# Designing a minibinder for a Zixibacteria peptidase A2 domain

The target was a peptidase A2 domain-containing protein from unclassified candidate division Zixibacteria.

Target sequence: MPKKLIIPYVSEQSNVFKKIKRPKLKLSIYSKYLKCWISIEDILADTGADISILPKSLGILMVGNYKNGKRYRITGLLPETATNMYLHKLSVRLADRKFKTTFAISNSNDIPPTLGRVGGLDNLDIQYKRGQKIVIHW

Starting binder: MIVLFIVIRPDGSTIRYRLRLEPENARDRRFPIRKLQEFVRKNPKNPRRFRKSGKYRVEIEILEE

All structures, and all verdicts on whether binding improved, weakened or held, were computed rather than measured.

## The binder's strands and their surroundings

The first candidate changed binder tyrosine 17 to methionine, arginine 20 to tyrosine, proline 32 to tyrosine and tyrosine 56 to leucine. Predicted affinity fell sharply, leaving the starting design as the incumbent. On the second strand, Met17 kept target Leu58 but lost Pro113, while loop residue 56 moved from target Asn109 to Ser57. Both new tyrosines made hydrogen bonds, which apparently did not compensate.

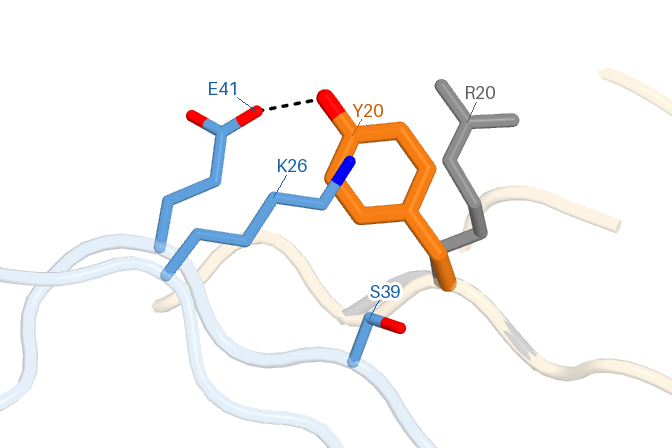
Arginine 20 to tyrosine, with the old side chain gray, the new one orange, and target Lys26, Ser39 and Glu41 blue. In every panel, a dashed line is a polar contact in that particular model; some don't hold up in repeat predictions, and the text doesn't count them.

Changing tyrosine 17 to leucine, phenylalanine 31 to leucine and tyrosine 56 to lysine brought a large predicted loss. Leu17 reached target Pro113 but not Leu58, suggesting that the tyrosine ring spanned this hydrophobic patch better. Leu31, in the first helix, lost target Leu34, and Lys56 found no steady partner.

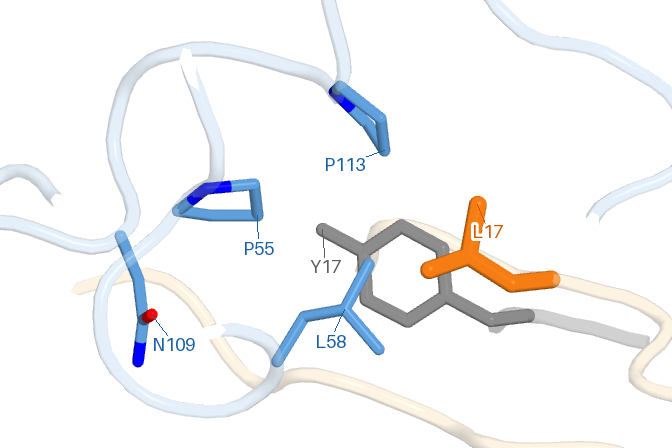
Tyrosine 17 to leucine, near target Pro55, Leu58, Asn109 and Pro113.

Arginine 9 to tyrosine, leucine 19 to tyrosine and phenylalanine 39 to valine were together predicted to diminish binding. The binder docked differently, with none of the new residues in lasting contact. These positions gave up a salt bridge to target Asp110 and hydrophobic contacts with target Ile38, Leu58, Ile60 and Leu61.

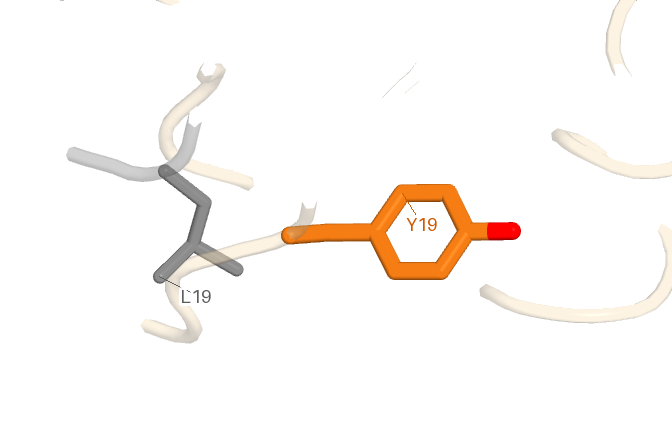
Leucine 19 to tyrosine, with the old binder superimposed on the new pose.

With phenylalanine 5 to arginine, arginine 9 to proline and isoleucine 15 to leucine, predicted affinity was much lower. The binder could not be placed reliably. Phe5, on the first strand, had rested against target Ser57, Leu58 and Leu61, a largely nonpolar surface probably ill suited to a charge. Proline may also have disturbed the strand.

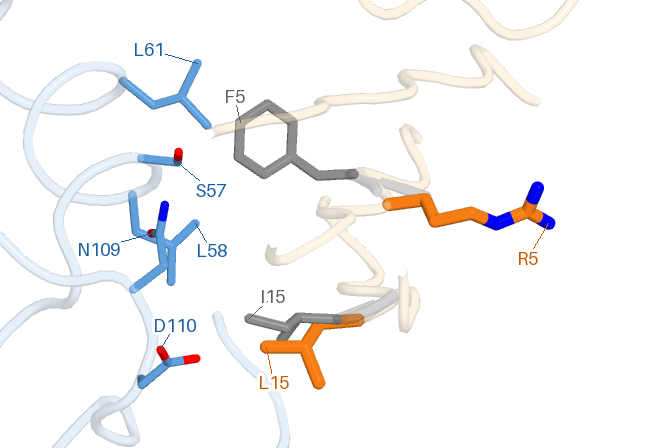
Phenylalanine 5 to arginine and isoleucine 15 to leucine, overlaid on the earlier pose beside target Ser57, Leu58, Leu61, Asn109 and Asp110.

Arginine 18 to tryptophan, arginine 20 to tyrosine and tyrosine 56 to lysine left predicted affinity about level, and the incumbent stayed. Residue 18 still only grazed the target, and Tyr20 kept the backbone hydrogen bond to target Ser39, which needs no particular side chain. Lys56 lost target Asn109, but binder Glu64 gained a hydrogen bond there, perhaps compensating.

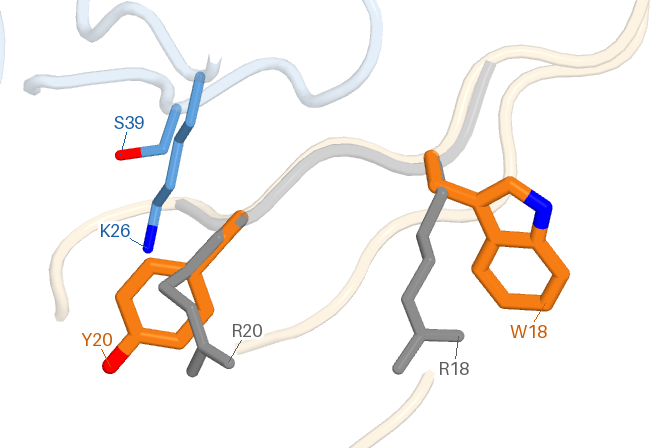
Arginine 20 to tyrosine and arginine 18 to tryptophan, with target Lys26 and Ser39.

The next candidate combined phenylalanine 5 to glutamine, tyrosine 17 to tryptophan and leucine 21 to arginine, for a large predicted loss. No trustworthy pose emerged. Leu21 had lain against target Cys36 and Ile38, so two hydrophobic contacts were handed to polar residues, a plausible cause. The tryptophan's effect could not be separated.

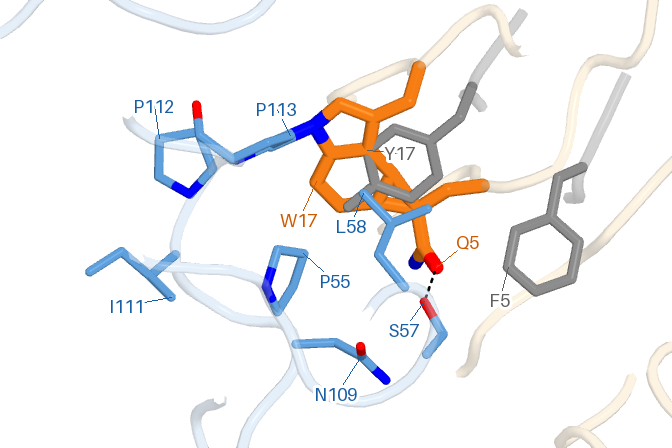
Tyrosine 17 to tryptophan and phenylalanine 5 to glutamine, near target Pro55, Ser57, Leu58 and Pro113.

## The paired strand and adjoining loop

Predicted binding was essentially unchanged by arginine 18 to glutamate, proline 23 to alanine and glutamate 24 to alanine, which were not kept. Loop residue 24 traded its hydrogen bond with target Tyr30 for contact with target Cys36, suggesting that the bond was dispensable. The other two positions had been marginal already.

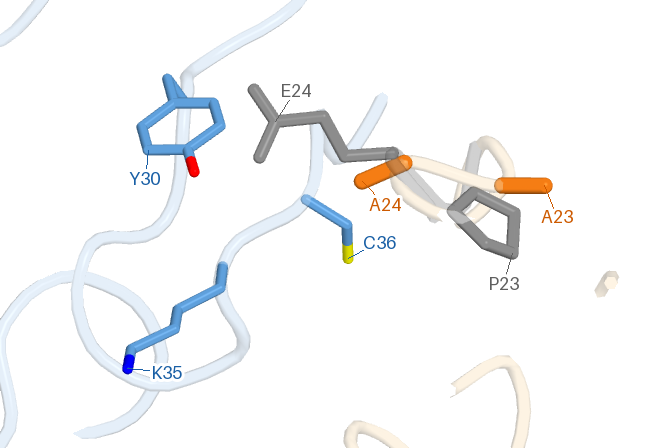
Glutamate 24 to alanine and proline 23 to alanine, beside target Tyr30, Lys35 and Cys36.

Arginine 20 to threonine, proline 32 to leucine and valine 58 to isoleucine were predicted to boost binding, and this candidate became the incumbent. Thr20, a residue well suited to strands, kept the backbone bond to target Ser39 and removed a positive charge near target Lys26. In the helix, Leu32 reached target Leu34 as well as Cys36, while Ile58 remained peripheral. Less repulsion and broader hydrophobic contact may both have helped, but no substitution was tested alone.

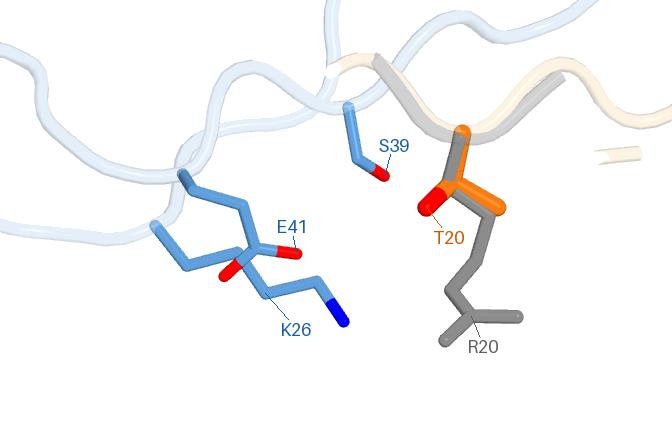
Arginine 20 to threonine, near target Lys26, Ser39 and Glu41.

On that background, leucine 19 to serine, leucine 21 to tyrosine, proline 23 to alanine and tyrosine 56 to histidine made predicted affinity fall steeply. Leu19 had nestled among target Ile38, Ile40 and Leu58, whereas the small, polar serine hardly reached the surface. That loss may have outweighed a new hydrogen bond from His56 to target Asp110.

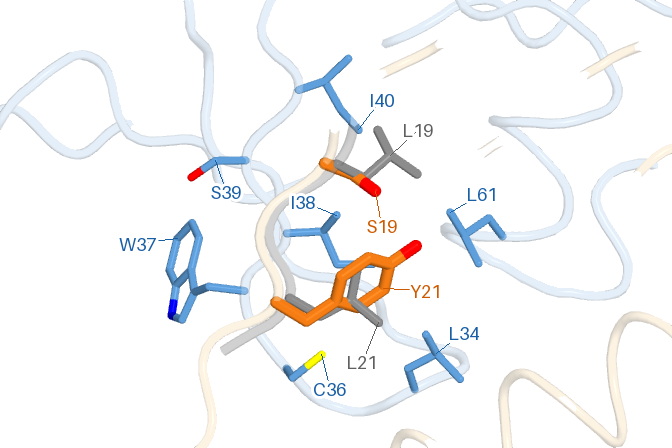
Leucine 21 to tyrosine and leucine 19 to serine, with target Leu34, Cys36, Ile38 and Ile40.

A candidate with isoleucine 15 to glutamine, arginine 18 to lysine and phenylalanine 39 to histidine had lower predicted affinity. Helix residue Phe39 had covered target Tyr33, Ile60 and Leu61, and the smaller, more polar histidine merely skimmed the first two. Gln15 lost target Asn109, while Lys18 kept target Glu41. Reduced hydrophobic coverage was a likely contributor.

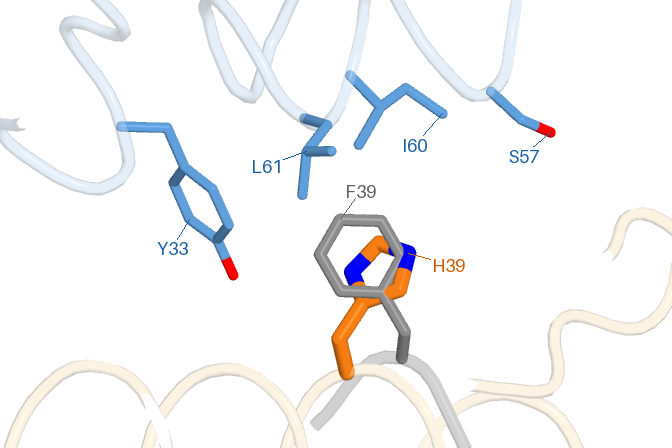
Phenylalanine 39 to histidine, beside target Tyr33, Ser57, Ile60 and Leu61.

Tyrosine 17 to leucine, leucine 19 to phenylalanine and isoleucine 58 to leucine produced a large predicted loss. The docking was too uncertain to show new contacts. Tyr17 and Leu19 had both met target Leu58, and since every replacement was nonpolar, shape probably mattered as well as hydrophobicity.

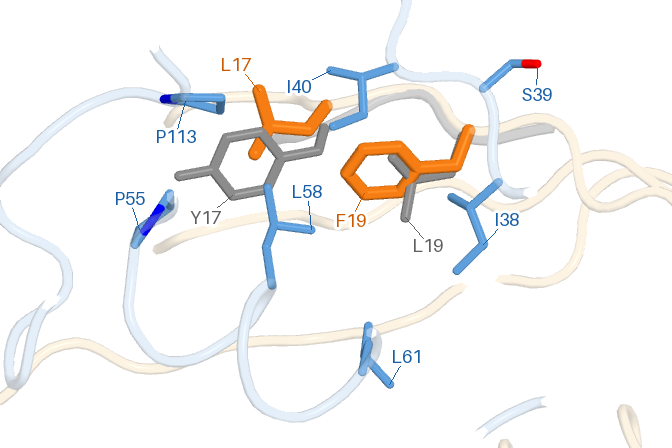
Leucine 19 to phenylalanine and tyrosine 17 to leucine, near target Ile38, Ile40, Leu58 and Pro113.

After valine 7 to proline, arginine 9 to isoleucine and leucine 19 to arginine, predicted affinity was far lower. Again there was no dependable pose. Arg19 would have brought a charge to target Ile38, Ile40 and Leu58. Pro7, replacing a valine that touched target Asn109, lacked a backbone hydrogen bond donor and may have weakened the sheet.

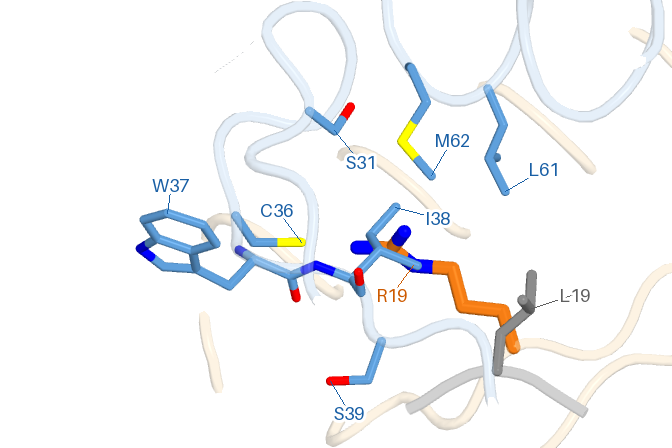
Leucine 19 to arginine, overlaid on the earlier pose near target Trp37, Ile38, Ser39 and Leu61.

Phenylalanine 5 to arginine, tyrosine 17 to serine, leucine 21 to glutamine and glutamate 38 to aspartate were predicted to diminish binding greatly. The complex could not be modelled with confidence, probably because much of the sheet's hydrophobic face had turned polar. The aspartate also shortened a side chain that had hydrogen-bonded to target Tyr33.

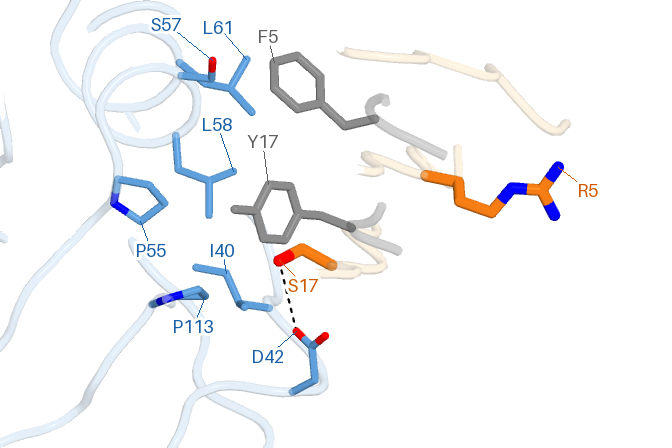
Tyrosine 17 to serine and phenylalanine 5 to arginine, with target Ser57, Leu58, Leu61 and Pro113.

## The first helix and the interface rim

Arginine 9 to methionine, isoleucine 15 to serine and lysine 35 to glutamate held predicted affinity roughly steady and were not adopted. The salt bridge to target Asp110 disappeared, and binder Glu35 kept target Leu34 but lost Tyr33. Those contacts were either minor or offset by new hydrogen bonds from binder Arg18 and Thr20 to target Glu41.

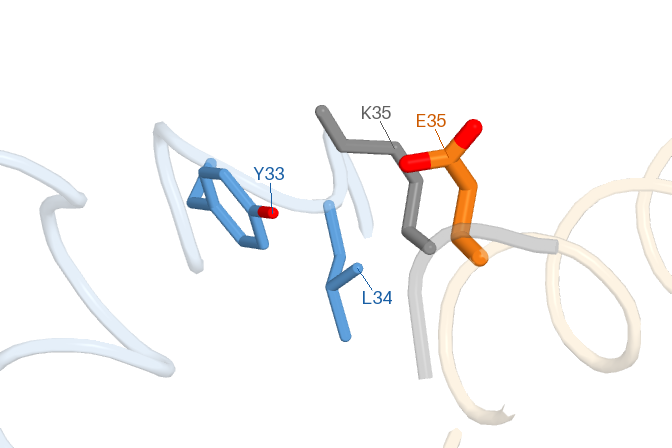
Binder lysine 35 to glutamate, beside target Tyr33 and Leu34.

Arginine 9 to phenylalanine, arginine 27 to alanine, phenylalanine 31 to arginine and lysine 42 to glutamate gave a predicted gain, and all were carried into the new incumbent. Phe9 lay against target Asn109 in place of the salt bridge. Arg31 exchanged nonpolar contact for hydrogen bonds to the backbone of target Leu34 and Lys35, a role suited to its long reach. Binder Arg18 gained a backbone bond with target Glu41, while positions 27 and 42 stayed off the interface. Credit belonged to the combination.

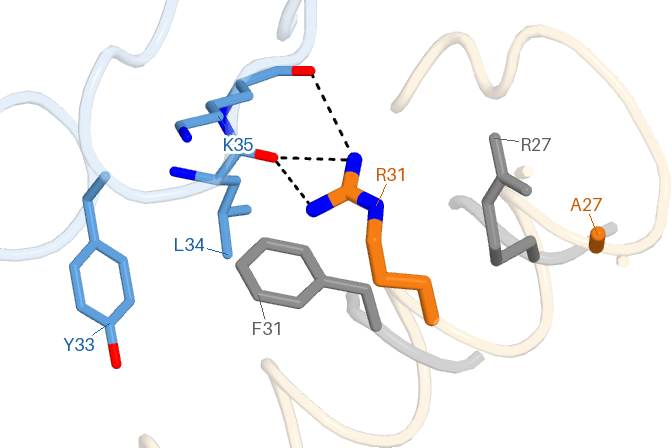
Phenylalanine 31 to arginine and arginine 27 to alanine, with target Tyr33, Leu34 and Lys35.

## The sheet's face and edge

When phenylalanine 5 to isoleucine was combined with valine 7 to methionine, leucine 36 to tyrosine and tyrosine 56 to phenylalanine, predicted affinity fell markedly. Of the ring's former partners, Ile5 retained only target Leu61. Met7 and Phe56 both left target Asn109 for the helix around Ile60. Binder Tyr17 and Arg18 lost target Pro113 and Glu41 respectively, suggesting that the sheet had slipped.

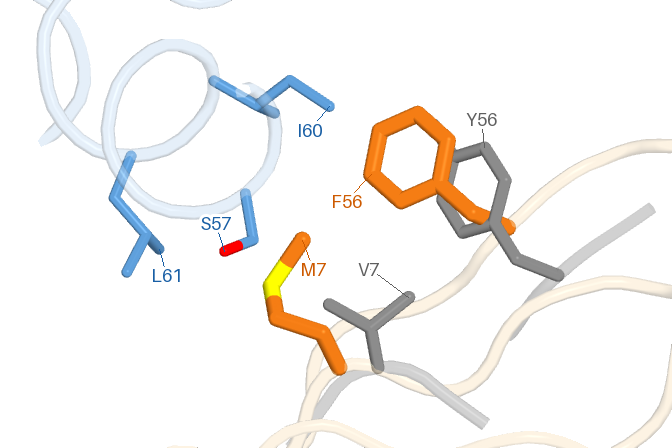
Tyrosine 56 to phenylalanine and valine 7 to methionine, with the old binder superimposed on the new pose near target Ser57, Ile60 and Leu61.

Valine 7 to isoleucine, leucine 19 to threonine, leucine 32 to phenylalanine and tyrosine 56 to tryptophan led to a heavy predicted loss. The binder adopted another pose, in which only Phe32 among the new residues held a steady contact, with target Leu34. Threonine may have been too short and polar for target Ile38 and Ile40, though added bulk elsewhere could also have mattered.

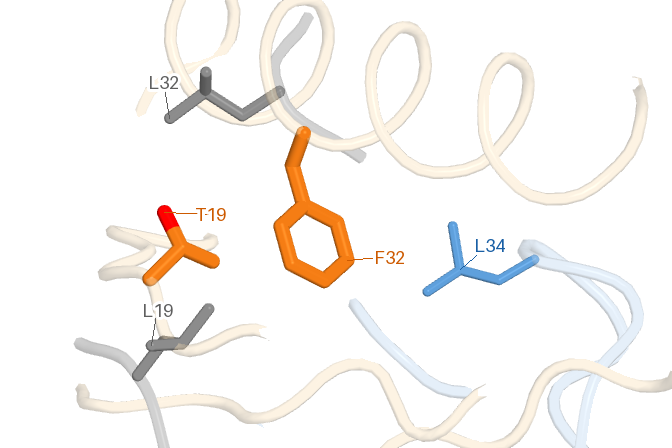
Leucine 19 to threonine and leucine 32 to phenylalanine, with target Leu34 and the old binder superimposed on the new pose.

Isoleucine 15 to alanine, glutamine 37 to alanine and arginine 51 to lysine made little difference to predicted binding, so the incumbent remained. Ile15 had only brushed target Asn109, and the other two positions had no lasting target contact before or after, so there was probably little to lose.

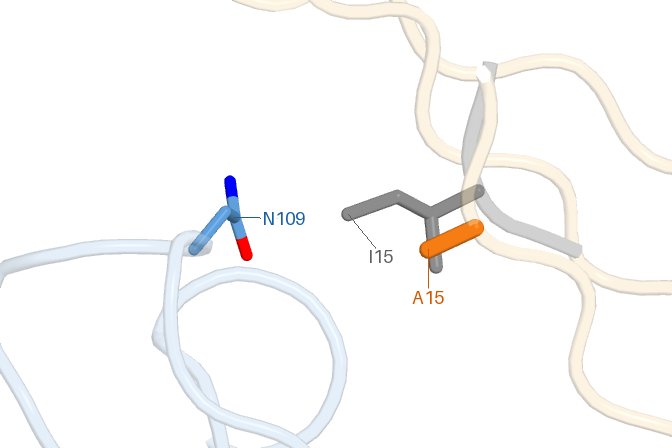
Isoleucine 15 to alanine, near target Asn109.

With arginine 18 to tyrosine, threonine 20 to tyrosine, proline 23 to isoleucine and arginine 31 to phenylalanine, predicted affinity fell. Tyr20 kept the backbone bond to target Ser39, but positions 18 and 20 lost their hydrogen bonds to target Glu41. Phe31 could not replace arginine's bonds to the target backbone. Trading these polar links for aromatic bulk may explain the loss.

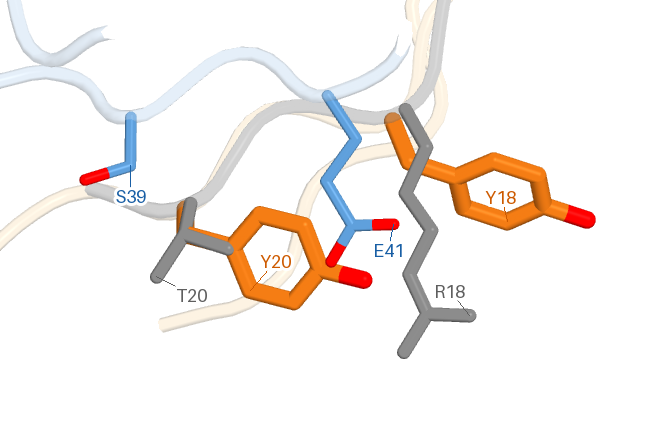
Threonine 20 to tyrosine and arginine 18 to tyrosine, beside target Ser39 and Glu41.

## The whole interface

The best design overall was the incumbent carrying Phe9, Thr20, Ala27, Arg31, Leu32, Glu42 and Ile58. Its predicted affinity was higher than the starting binder's, and its interface was modelled with confidence.

Final binder: MIVLFIVIFPDGSTIRYRLTLEPENAADRRRLIRKLQEFVRENPKNPRRFRKSGKYRIEIEILEE

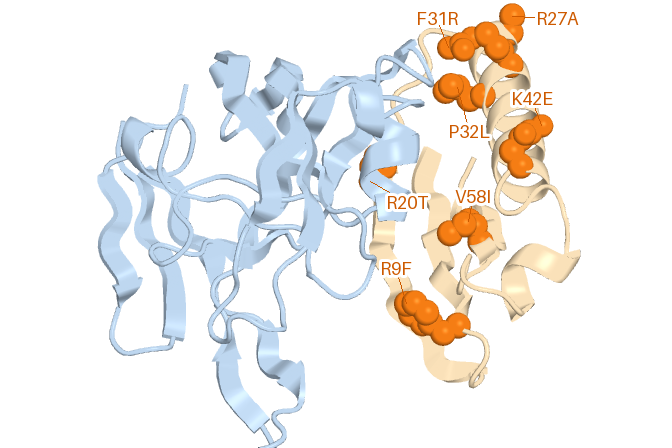
The final complex, with the target pale blue, the binder pale orange and side chains that differ from the start as orange spheres.

The predictions favored a hydrophobic center: binder Phe5 against target Leu58 and Leu61, Tyr17 spanning target Leu58 and Pro113, Leu19 and Leu21 flanking target Ile38, and Phe39 over target Tyr33, Ile60 and Leu61. Every candidate that altered one of these had lower predicted affinity, although each also carried other substitutions.

Alongside that center, they favored a strand pairing through the backbone of binder residues 18, 20 and 22 with target Glu41, Ser39 and Trp37, with binder Glu22 also forming a salt bridge to target Arg93. The preferred combinations had a small, neutral threonine at 20, a hydrophobic leucine at 32, a hydrogen-bonding arginine at 31, and Val7, Phe9 and Tyr56 around target Asn109. Binder positions 9, 15, 18, 23 and 24 tolerated some variation. The predictions argued against charged, polar or reshaped side chains in the center and, less certainly, against prolines in the first strand.